# Editing a nanobody against a DUF4258 protein

The starting design is a nanobody (VHH) that sits with all three CDR loops against the strands and loops of a DUF4258 domain-containing protein from Chloroflexota. Every structure and every verdict on binding here comes from computation, not from experiment.

Target sequence: MQIIYTRHARQRMKKRKVTTKQVEETLTYPDKVEPGDNGGDIAIRRYGGREVRVIYGEPEENNYVVYTVIKPRIR

Starting nanobody: QVQLVESGGGLVQTGDSLRLSCAASGRTRRIQILGWFRQAPGKERELVAAISRKLDISYYADFAKGRFTISRDNAKNMLYLRMSSLKPEDTAVYYCAASRSFSRYDGSVEFYYWGQGTQVTVSS

Predicted structure:
């Protein structure tokens, strides 16, 4: 598995305190995957009271591009 | 975007085995779950088995456990259903289906891509 982070993704990871380990875990062992609005997909994994959501593309099998991350609270 | 074509159906006798195949083409890399469904005359379509395209996770309906095996070959974009110890109640049209969604917590995955179906008829 290879993962490329866009500049935007790295900025959001720093701001929202999402580690590369969390992104790797979320892409490898997601709790949910949903189609995204603009051709990417959303991998989702629970971390306590929050989710890590990774918005990504897969241009080649098992090669990922991470476009951004979101870390919402679970309701 | 994704085309699914089933094959391998036919007329068999009680106790026989049969292997169904499903060829997937198109944008298959975004598929998360592949599954087999069946629909007998006058009944609702029901899930037979499903398998994650990437993870080693599969699910079987209770009636299929111990008799049916779902498998996949990602290199060939193939999905399979091996059915053994077939009974007349297994008579149905069998459908290959695919979803771009996955949920570990519940079975609320919607299947958006469907094949045309292949008839399986099991005689007494």
């Amino acid at each position: 598995m290879q993962i490329i982070y866009t500049r935007h993704a790295r900025q959001r990871m720093k701001k929202r305190k999402v580690t590369t380990k969390q992104v790797e875990e979320t892409l490898t062992y997601p709790d949910k995957v949903e189609p995204g609005d603009n051709g990417g997909d959303i991998a989702i994994r629970r971390y306590g009271g929050r989710e890590v959501r990774v918005i990504y593309g897969e241009p080649e099998e098992n090669n990922y591009v991470v476009y951004t991350v979101i870390k919402p609270r679970i309701r | 975007q994704v085309q699914l074509v089933e094959s391998g159906g036919g007329l068999v006798q009680t106790g026989d085995s049969l292997r169904l195949s499903c060829a997937a083409s198109g944008r298959t890399r975004r598929i998360q779950i592949l599954g087999w469904f069946r629909q007998a005359p006058g009944k609702e379509r029901e899930l037979v088995a499903a398998i994650s395209r990437k993870l080693d996770i599969s699910y079987y309906a209770d009636f299929a456990k111990g008799r049916f095996t779902i498998s996949r070959d990602n290199a060939k974009n193939m999905l399979y259903l091996r059915m053994s110890s077939l009974k007349p109640e297994d008579t149905a049209v069998y459908y290959c289906a695919a979803s771009r969604s996955f949920s570990r917590y519940d079975g609320s995955v919607e299947f958006y891509y469907w094949g045309q179906g292949t008839q399986v008829t099991v005689s007494s």

Residues are numbered sequentially along each chain, not by an antibody scheme. In CDR1, R29 lies along target residues E58 to E61, R30 forms a salt bridge with target D41, and Q32 rests on target V33. In CDR2, R53 and K54 pair with target E61 and E58, respectively. In CDR3, R100 meets target P35, F102 covers target P30 to V33, and R104 and Y105 engage target D31.

Each mutant is made from the current lead, the best design so far, and compared with it. The starting design is the first lead.

## 1. What does R53N do in CDR2?

Prediction: R53N comes out far behind. The arginine forms a salt bridge with target E61, whereas with asparagine the nanobody has no reliable modelled placement. A short, neutral side chain probably cannot replace that charge pairing.

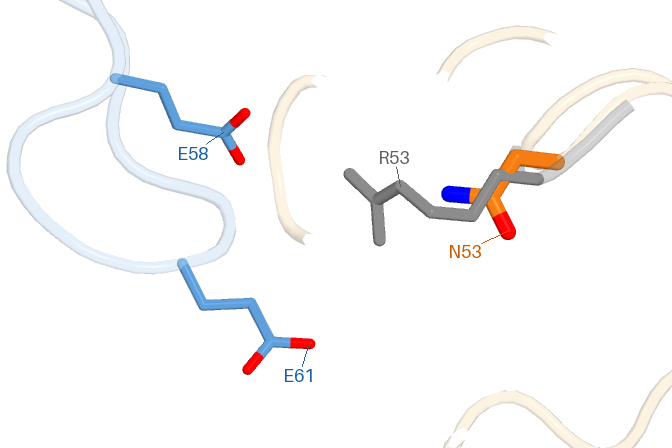
R53N near target E58 and E61, with the old side chain in gray, the new one in orange and target residues in blue. Here and below, any dashes link polar atoms that lie close in one sampled model; some don't hold up in repeat predictions, and the text doesn't count them.

## 2. How does R104V fare in CDR3?

Prediction: With R104V, predicted affinity is lower. Valine keeps the backbone hydrogen bond to target D31 and still rests against it, but the salt bridge is gone. That loss is the likely cost, and a new contact between binder S103 and target K32 does not make up for it.

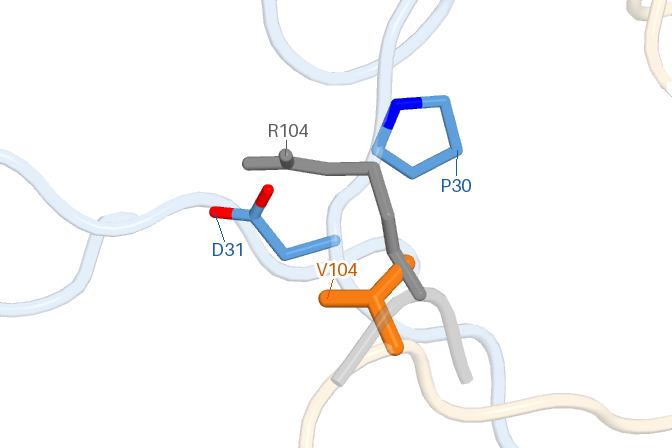
R104V beside target P30 and D31.

## 3. What happens with R100F?

Prediction: R100F leaves predicted binding essentially unchanged and is not kept. Phenylalanine leans on target P35 as arginine does, suggesting that this contact needs no charge. Binder R30 loses its hydrogen bond to the backbone of target G39, at little apparent cost.

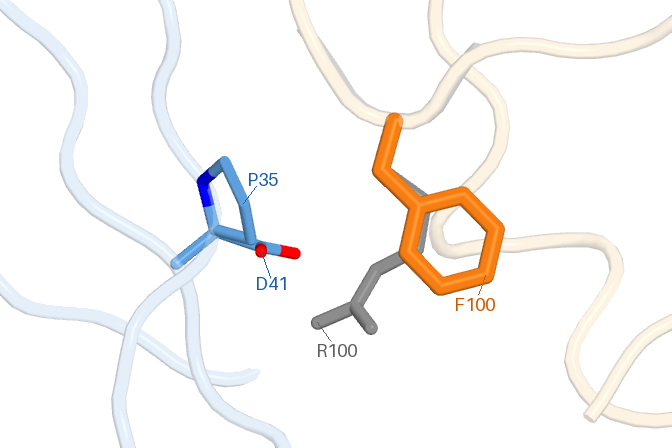
R100F with target P35 and D41.

## 4. What is the effect of R29S in CDR1?

Prediction: The predicted effect of R29S is strongly negative. Arginine hydrogen-bonds to the backbone of target E58 and P59 and lies against E58, E60 and E61. Serine only grazes E58, and binder K54 also loses its hydrogen bond to target N62. This acidic loop seems to suit a long, positive side chain.

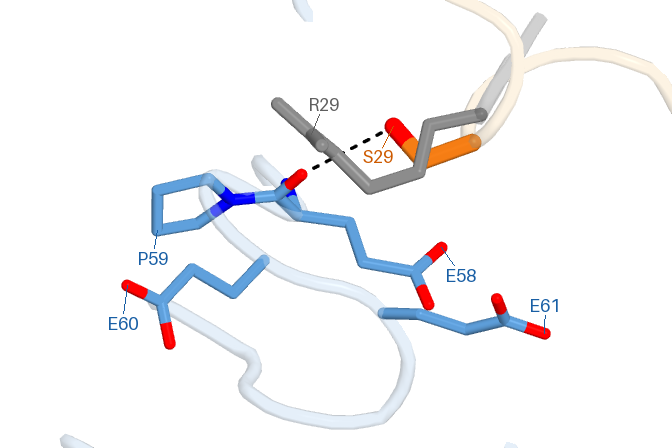
R29S alongside target E58, P59, E60 and E61.

## 5. How does F102L compare?

Prediction: F102L greatly reduces predicted binding. Phenylalanine spreads across target P30, D31, K32 and V33 while its backbone hydrogen-bonds to that of V33. The leucine mutant finds no dependable position, which suggests that hydrophobicity alone cannot replace the broad, flat ring.

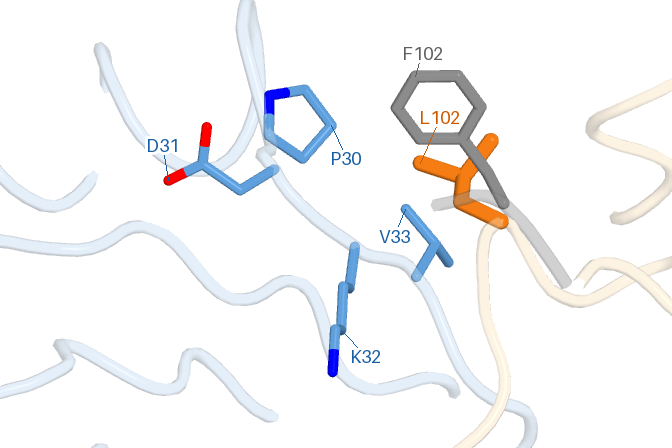
F102L laid onto the earlier design's pose, with target P30 to V33.

## 6. What do S101R and Y105D do together?

Prediction: S101R with Y105D falls far behind the current lead. Binder S101 only brushes target V33 to P35, while Y105 hydrogen-bonds to target D31 and contacts D31 and K32. The mutant's placement is uncertain. Arginine may crowd the interface and aspartate may repel D31, but this pair cannot separate the effects.

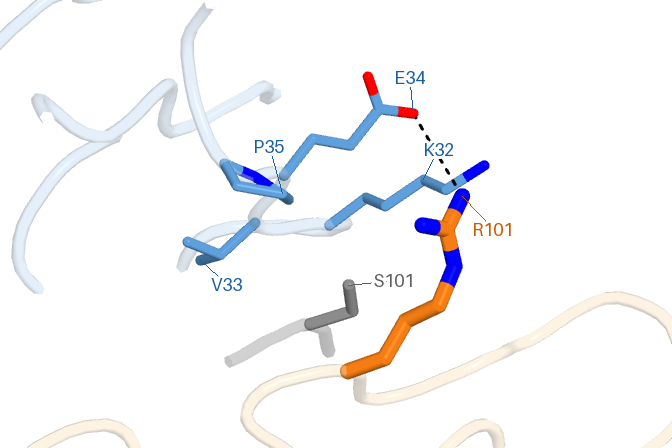
The S101R edit near target K32, V33, E34 and P35.

## 7. What follows from F102I?

Prediction: Predicted affinity is much lower with F102I. The ring's fit over target P30 to V33 gives way to no convincing arrangement. Isoleucine, like leucine, is branched and aliphatic, so shape again appears to matter.

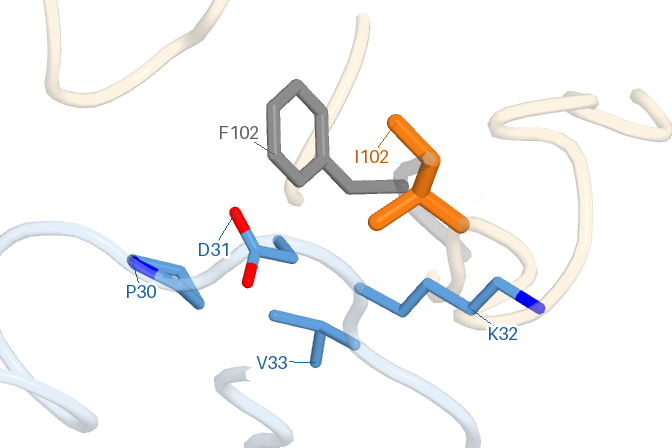
F102I superimposed on the earlier design's pose, beside target P30 to V33.

## 8. What does S103W change?

Prediction: S103W has a strongly negative predicted effect. Serine makes only glancing contact with target D31 and K32, and with tryptophan the complex cannot be modelled with confidence. There may be too little room for a large ring next to binder F102.

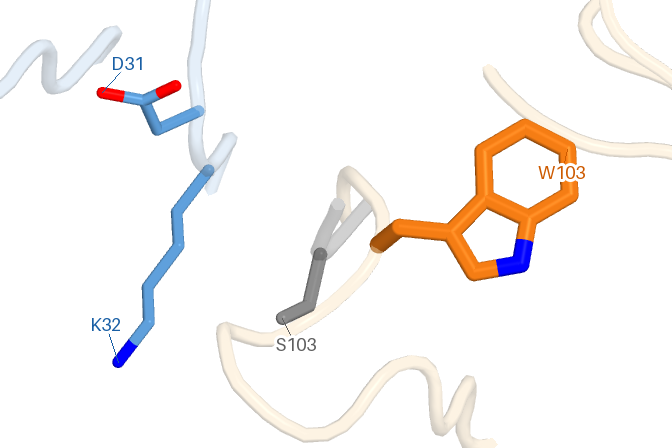
S103W placed on the earlier design's pose, near target D31 and K32.

## 9. How does R53N fare alongside R100P?

Prediction: R53N with R100P comes out far behind. Proline still touches target P35, but asparagine gives up the salt bridge to target E61. Binder R29 also stops packing against target E58 and E60, and binder K54 loses its bond to target N62. R53N is already very costly alone, so proline's share is unclear.

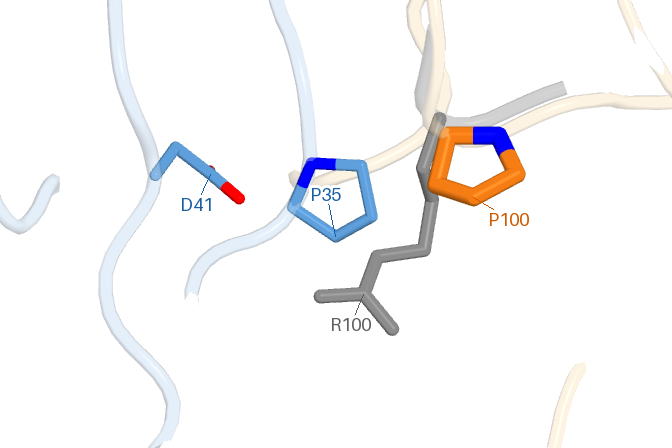
The R100P edit with target P35 and D41.

## 10. What comes of pairing F102K and R104Q?

Prediction: Together, F102K and R104Q sharply reduce predicted binding. They remove both the ring over target P30 to V33 and the charge that pairs with target D31, and no trustworthy pose emerges. Other edits at each position are costly alone, so both may contribute.

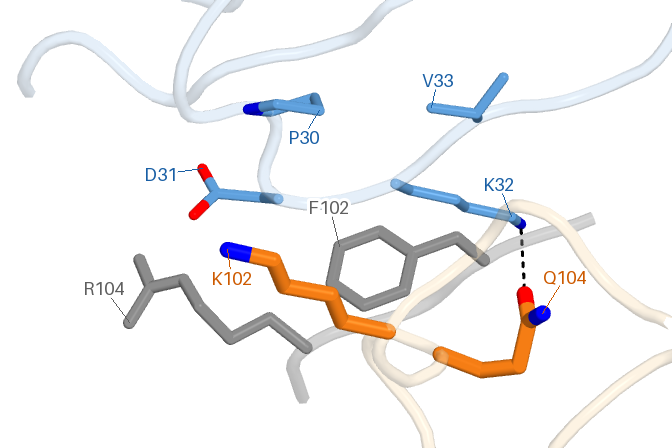
F102K and R104Q beside target P30, D31, K32 and V33.

## 11. What about R30N with S103Y?

Prediction: R30N with S103Y gives much lower predicted affinity. Binder R30 hydrogen-bonds to the backbone of target G39 and G40 and pairs with D41, while binder S103 skims target D31 and K32. The mutant has no well-defined placement. Lost arginine contacts, added bulk at 103, or both could be responsible.

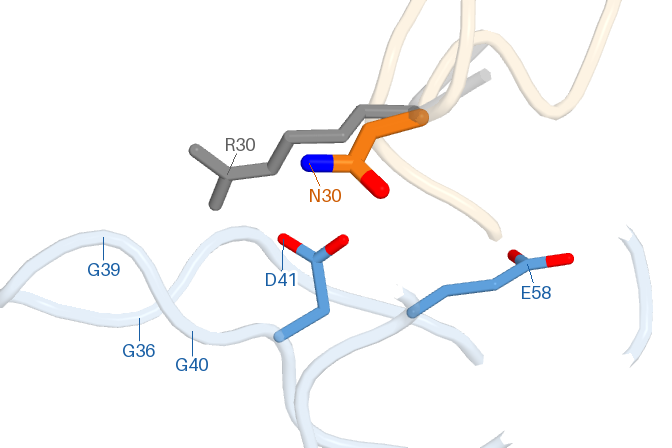
R30N overlaid on the earlier design's pose, with target G36, G39, G40, D41 and E58.

## 12. What does Q32H do in CDR1?

Prediction: Q32H comes out ahead and becomes the current lead. Histidine keeps glutamine's contact with target V33 and adds a hydrogen bond to target D41. Its ring plausibly holds a donor toward the carboxylate while still covering the valine.

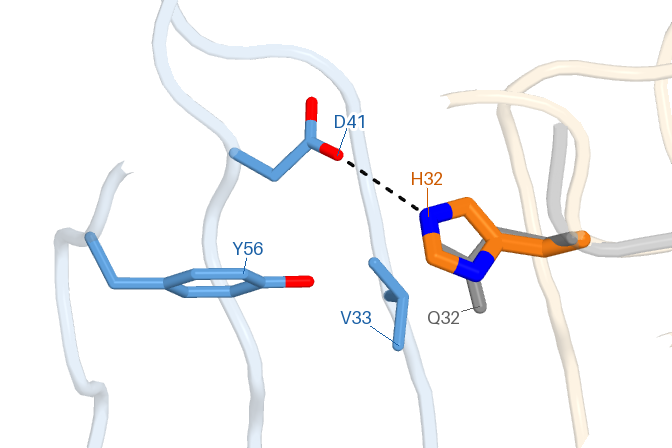
Q32H among target V33, D41 and Y56.

## 13. How do F102K and S103K fare together?

Prediction: The predicted effect of F102K with S103K is strongly negative. Lysines replace the ring over target P30 to V33 and the serine near target K32, and the nanobody no longer docks convincingly. Losing the ring may be enough to explain this, though repulsion from K32 could add to it.

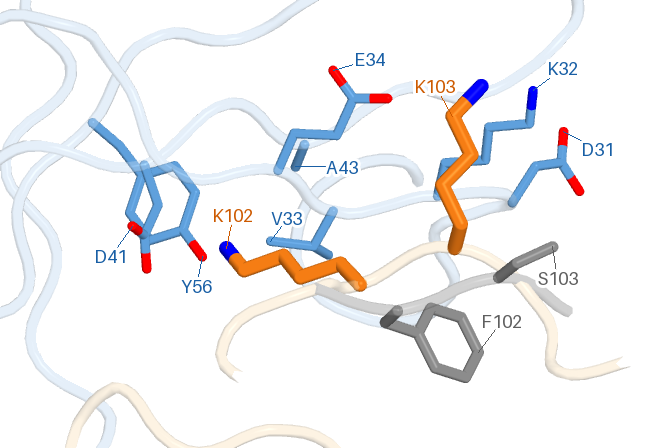
F102K and S103K laid onto the earlier design's pose, with target D31 to E34, D41, A43 and Y56.

## 14. What is the effect of R53K?

Prediction: R53K lowers predicted affinity. Lysine retains the positive charge, yet it loses the salt bridge to target E61 and makes no lasting contact in its place. Arginine's longer reach and forked tip probably matter here.

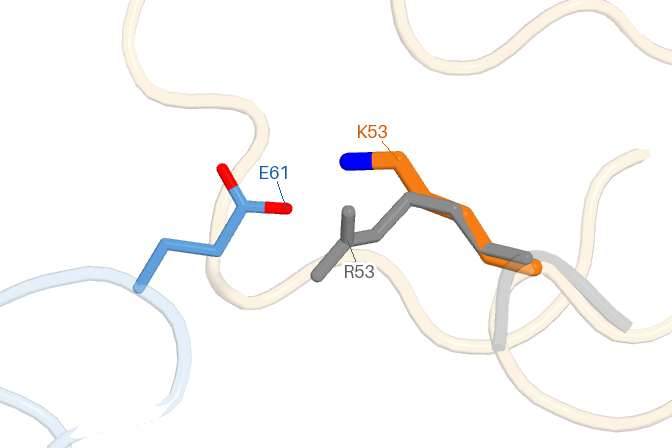
R53K and target E61.

## 15. What happens with S103D and S108N?

Prediction: S103D with S108N improves predicted binding, and both join Q32H in the current lead. Aspartate settles against target K32, which serine scarcely reaches, although binder Y105 stops packing against target D31. Position 108 has no stable target contact before or after. Attraction to the lysine is a plausible explanation, but neither edit is tested alone.

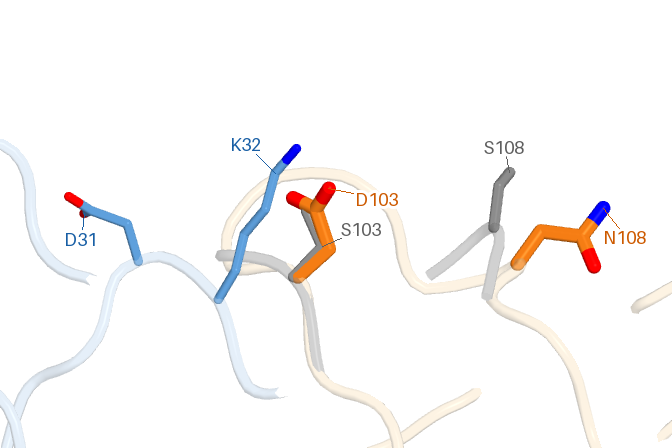
S103D and S108N, with target D31 and K32.

## 16. What does S101R do as a single edit?

Prediction: S101R lands far behind the current lead. In that lead, serine hydrogen-bonds to target E34, whereas arginine only grazes V33, E34 and P35. Hydrogen bonds from binder K54 to target Y64 and from binder R104 to the backbone of target P30 also disappear. The larger side chain may shift the fit, outweighing any relief as R104 parts from the like-charged target R45.

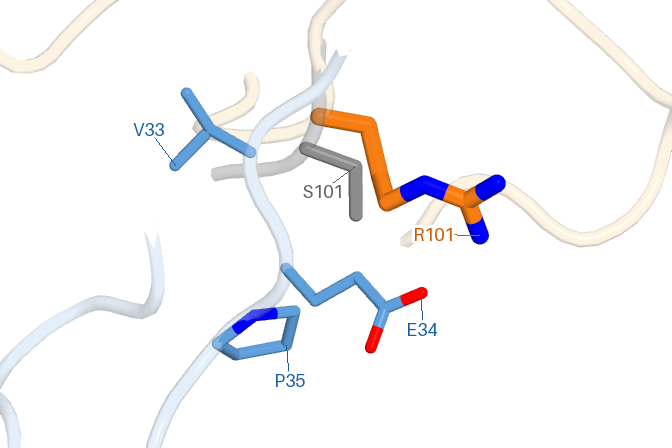
S101R next to target V33, E34 and P35.

## 17. How does I33L compare?

Prediction: Predicted binding is about the same with I33L, so the current lead stays. Neither side chain at binder position 33 holds a contact with the target. Elsewhere, binder K54 gains a hydrogen bond to target N62 while binder R29 slips off target E61, changes that may offset each other.

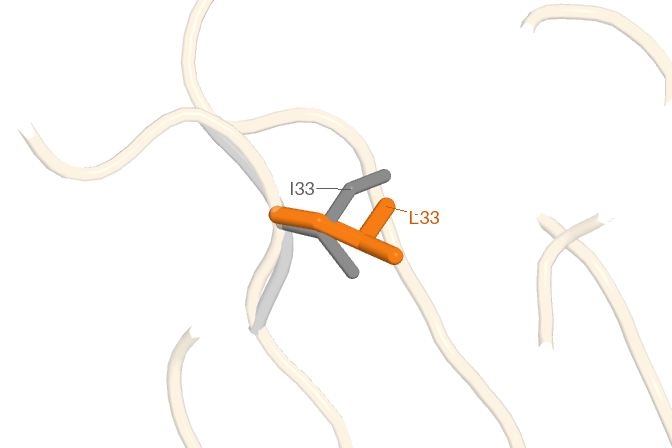
I33L, with no target residue close enough to be drawn.

## 18. What follows from H32R?

Prediction: H32R comes out roughly level and is not carried forward. Arginine stays against target V33, turns the hydrogen bond with D41 into a salt bridge, and bonds to target Y56. Meanwhile, binder R29 loses its packing against target E58 and E61 and its bond to the P59 backbone. The local gains appear to be cancelled by these losses.

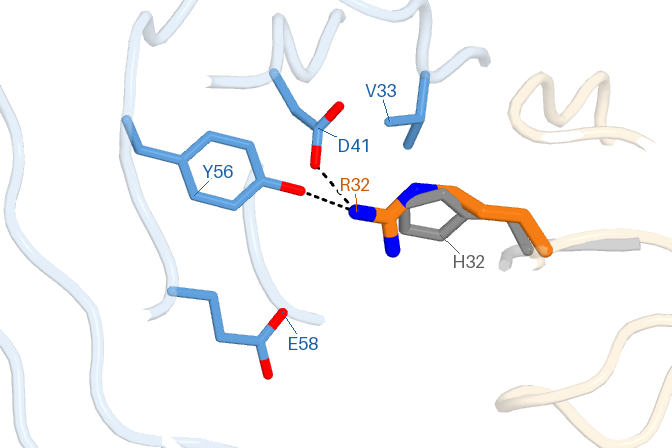
H32R among target V33, D41, Y56 and E58.

## 19. What does F111Y change?

Prediction: The predicted effect of F111Y is positive, and the edit is kept. Neither ring makes steady contact with the target, and binder R100 loses a salt bridge to target D41 that it has in the preceding lead. These contacts do not explain the gain.

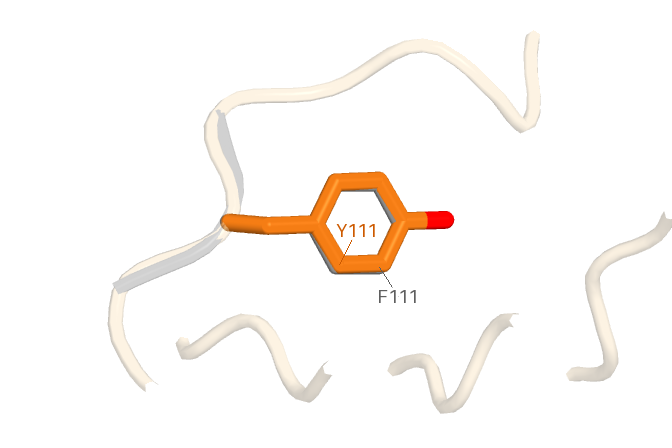
F111Y, with no target residue near enough to show.

## Which design is best overall?

The design carrying Q32H, S103D, S108N and F111Y is the best of the run. It comes out far ahead of the start in the prediction, and its interface is modelled with confidence.

Final nanobody: QVQLVESGGGLVQTGDSLRLSCAASGRTRRIHILGWFRQAPGKERELVAAISRKLDISYYADFAKGRFTISRDNAKNMLYLRMSSLKPEDTAVYYCAASRSFDRYDGNVEYYYWGQGTQVTVSS

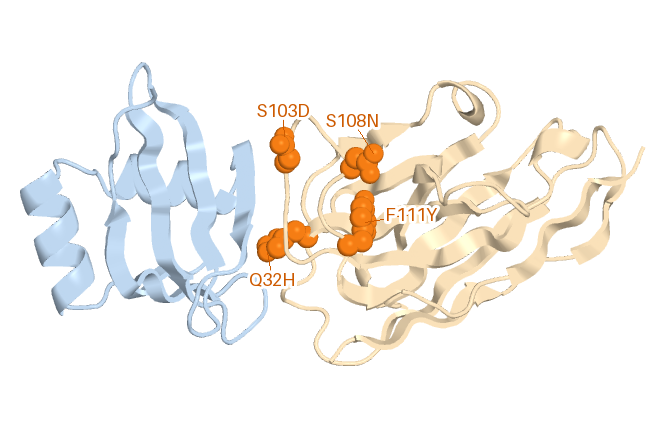
The whole final complex, with the target in pale blue, the binder in pale orange and the side chains that differ from the start as orange spheres.

## What does this target want from a binder?

The predictions favor long, positive side chains facing the target's acidic residues. Binder R29 lies along target E58 to E61, while binder R30, R53, K54 and R104 pair with target D41, E61, E58 and D31, respectively. At position 53, even lysine falls short of arginine.

They also favor phenylalanine at binder position 102, covering target P30 to V33, with backbone hydrogen bonds from positions 102 and 104 to the target strand. Its neighbors do best small and polar: serine at 101 toward target E34, and aspartate at 103 against target K32, though that aspartate is tested only together with N108.

At binder position 32, a side chain that covers target V33 and bonds to D41 is preferred, with histidine and arginine about equal. Position 100 accepts phenylalanine as well as arginine, and tyrosine at 111 helps predicted binding without a steady contact.

The changes to avoid, by these predictions, are shortening the arginines at 29, 53 or 104, replacing the ring at 102 with an aliphatic or charged side chain, and adding bulk at 101 or 103.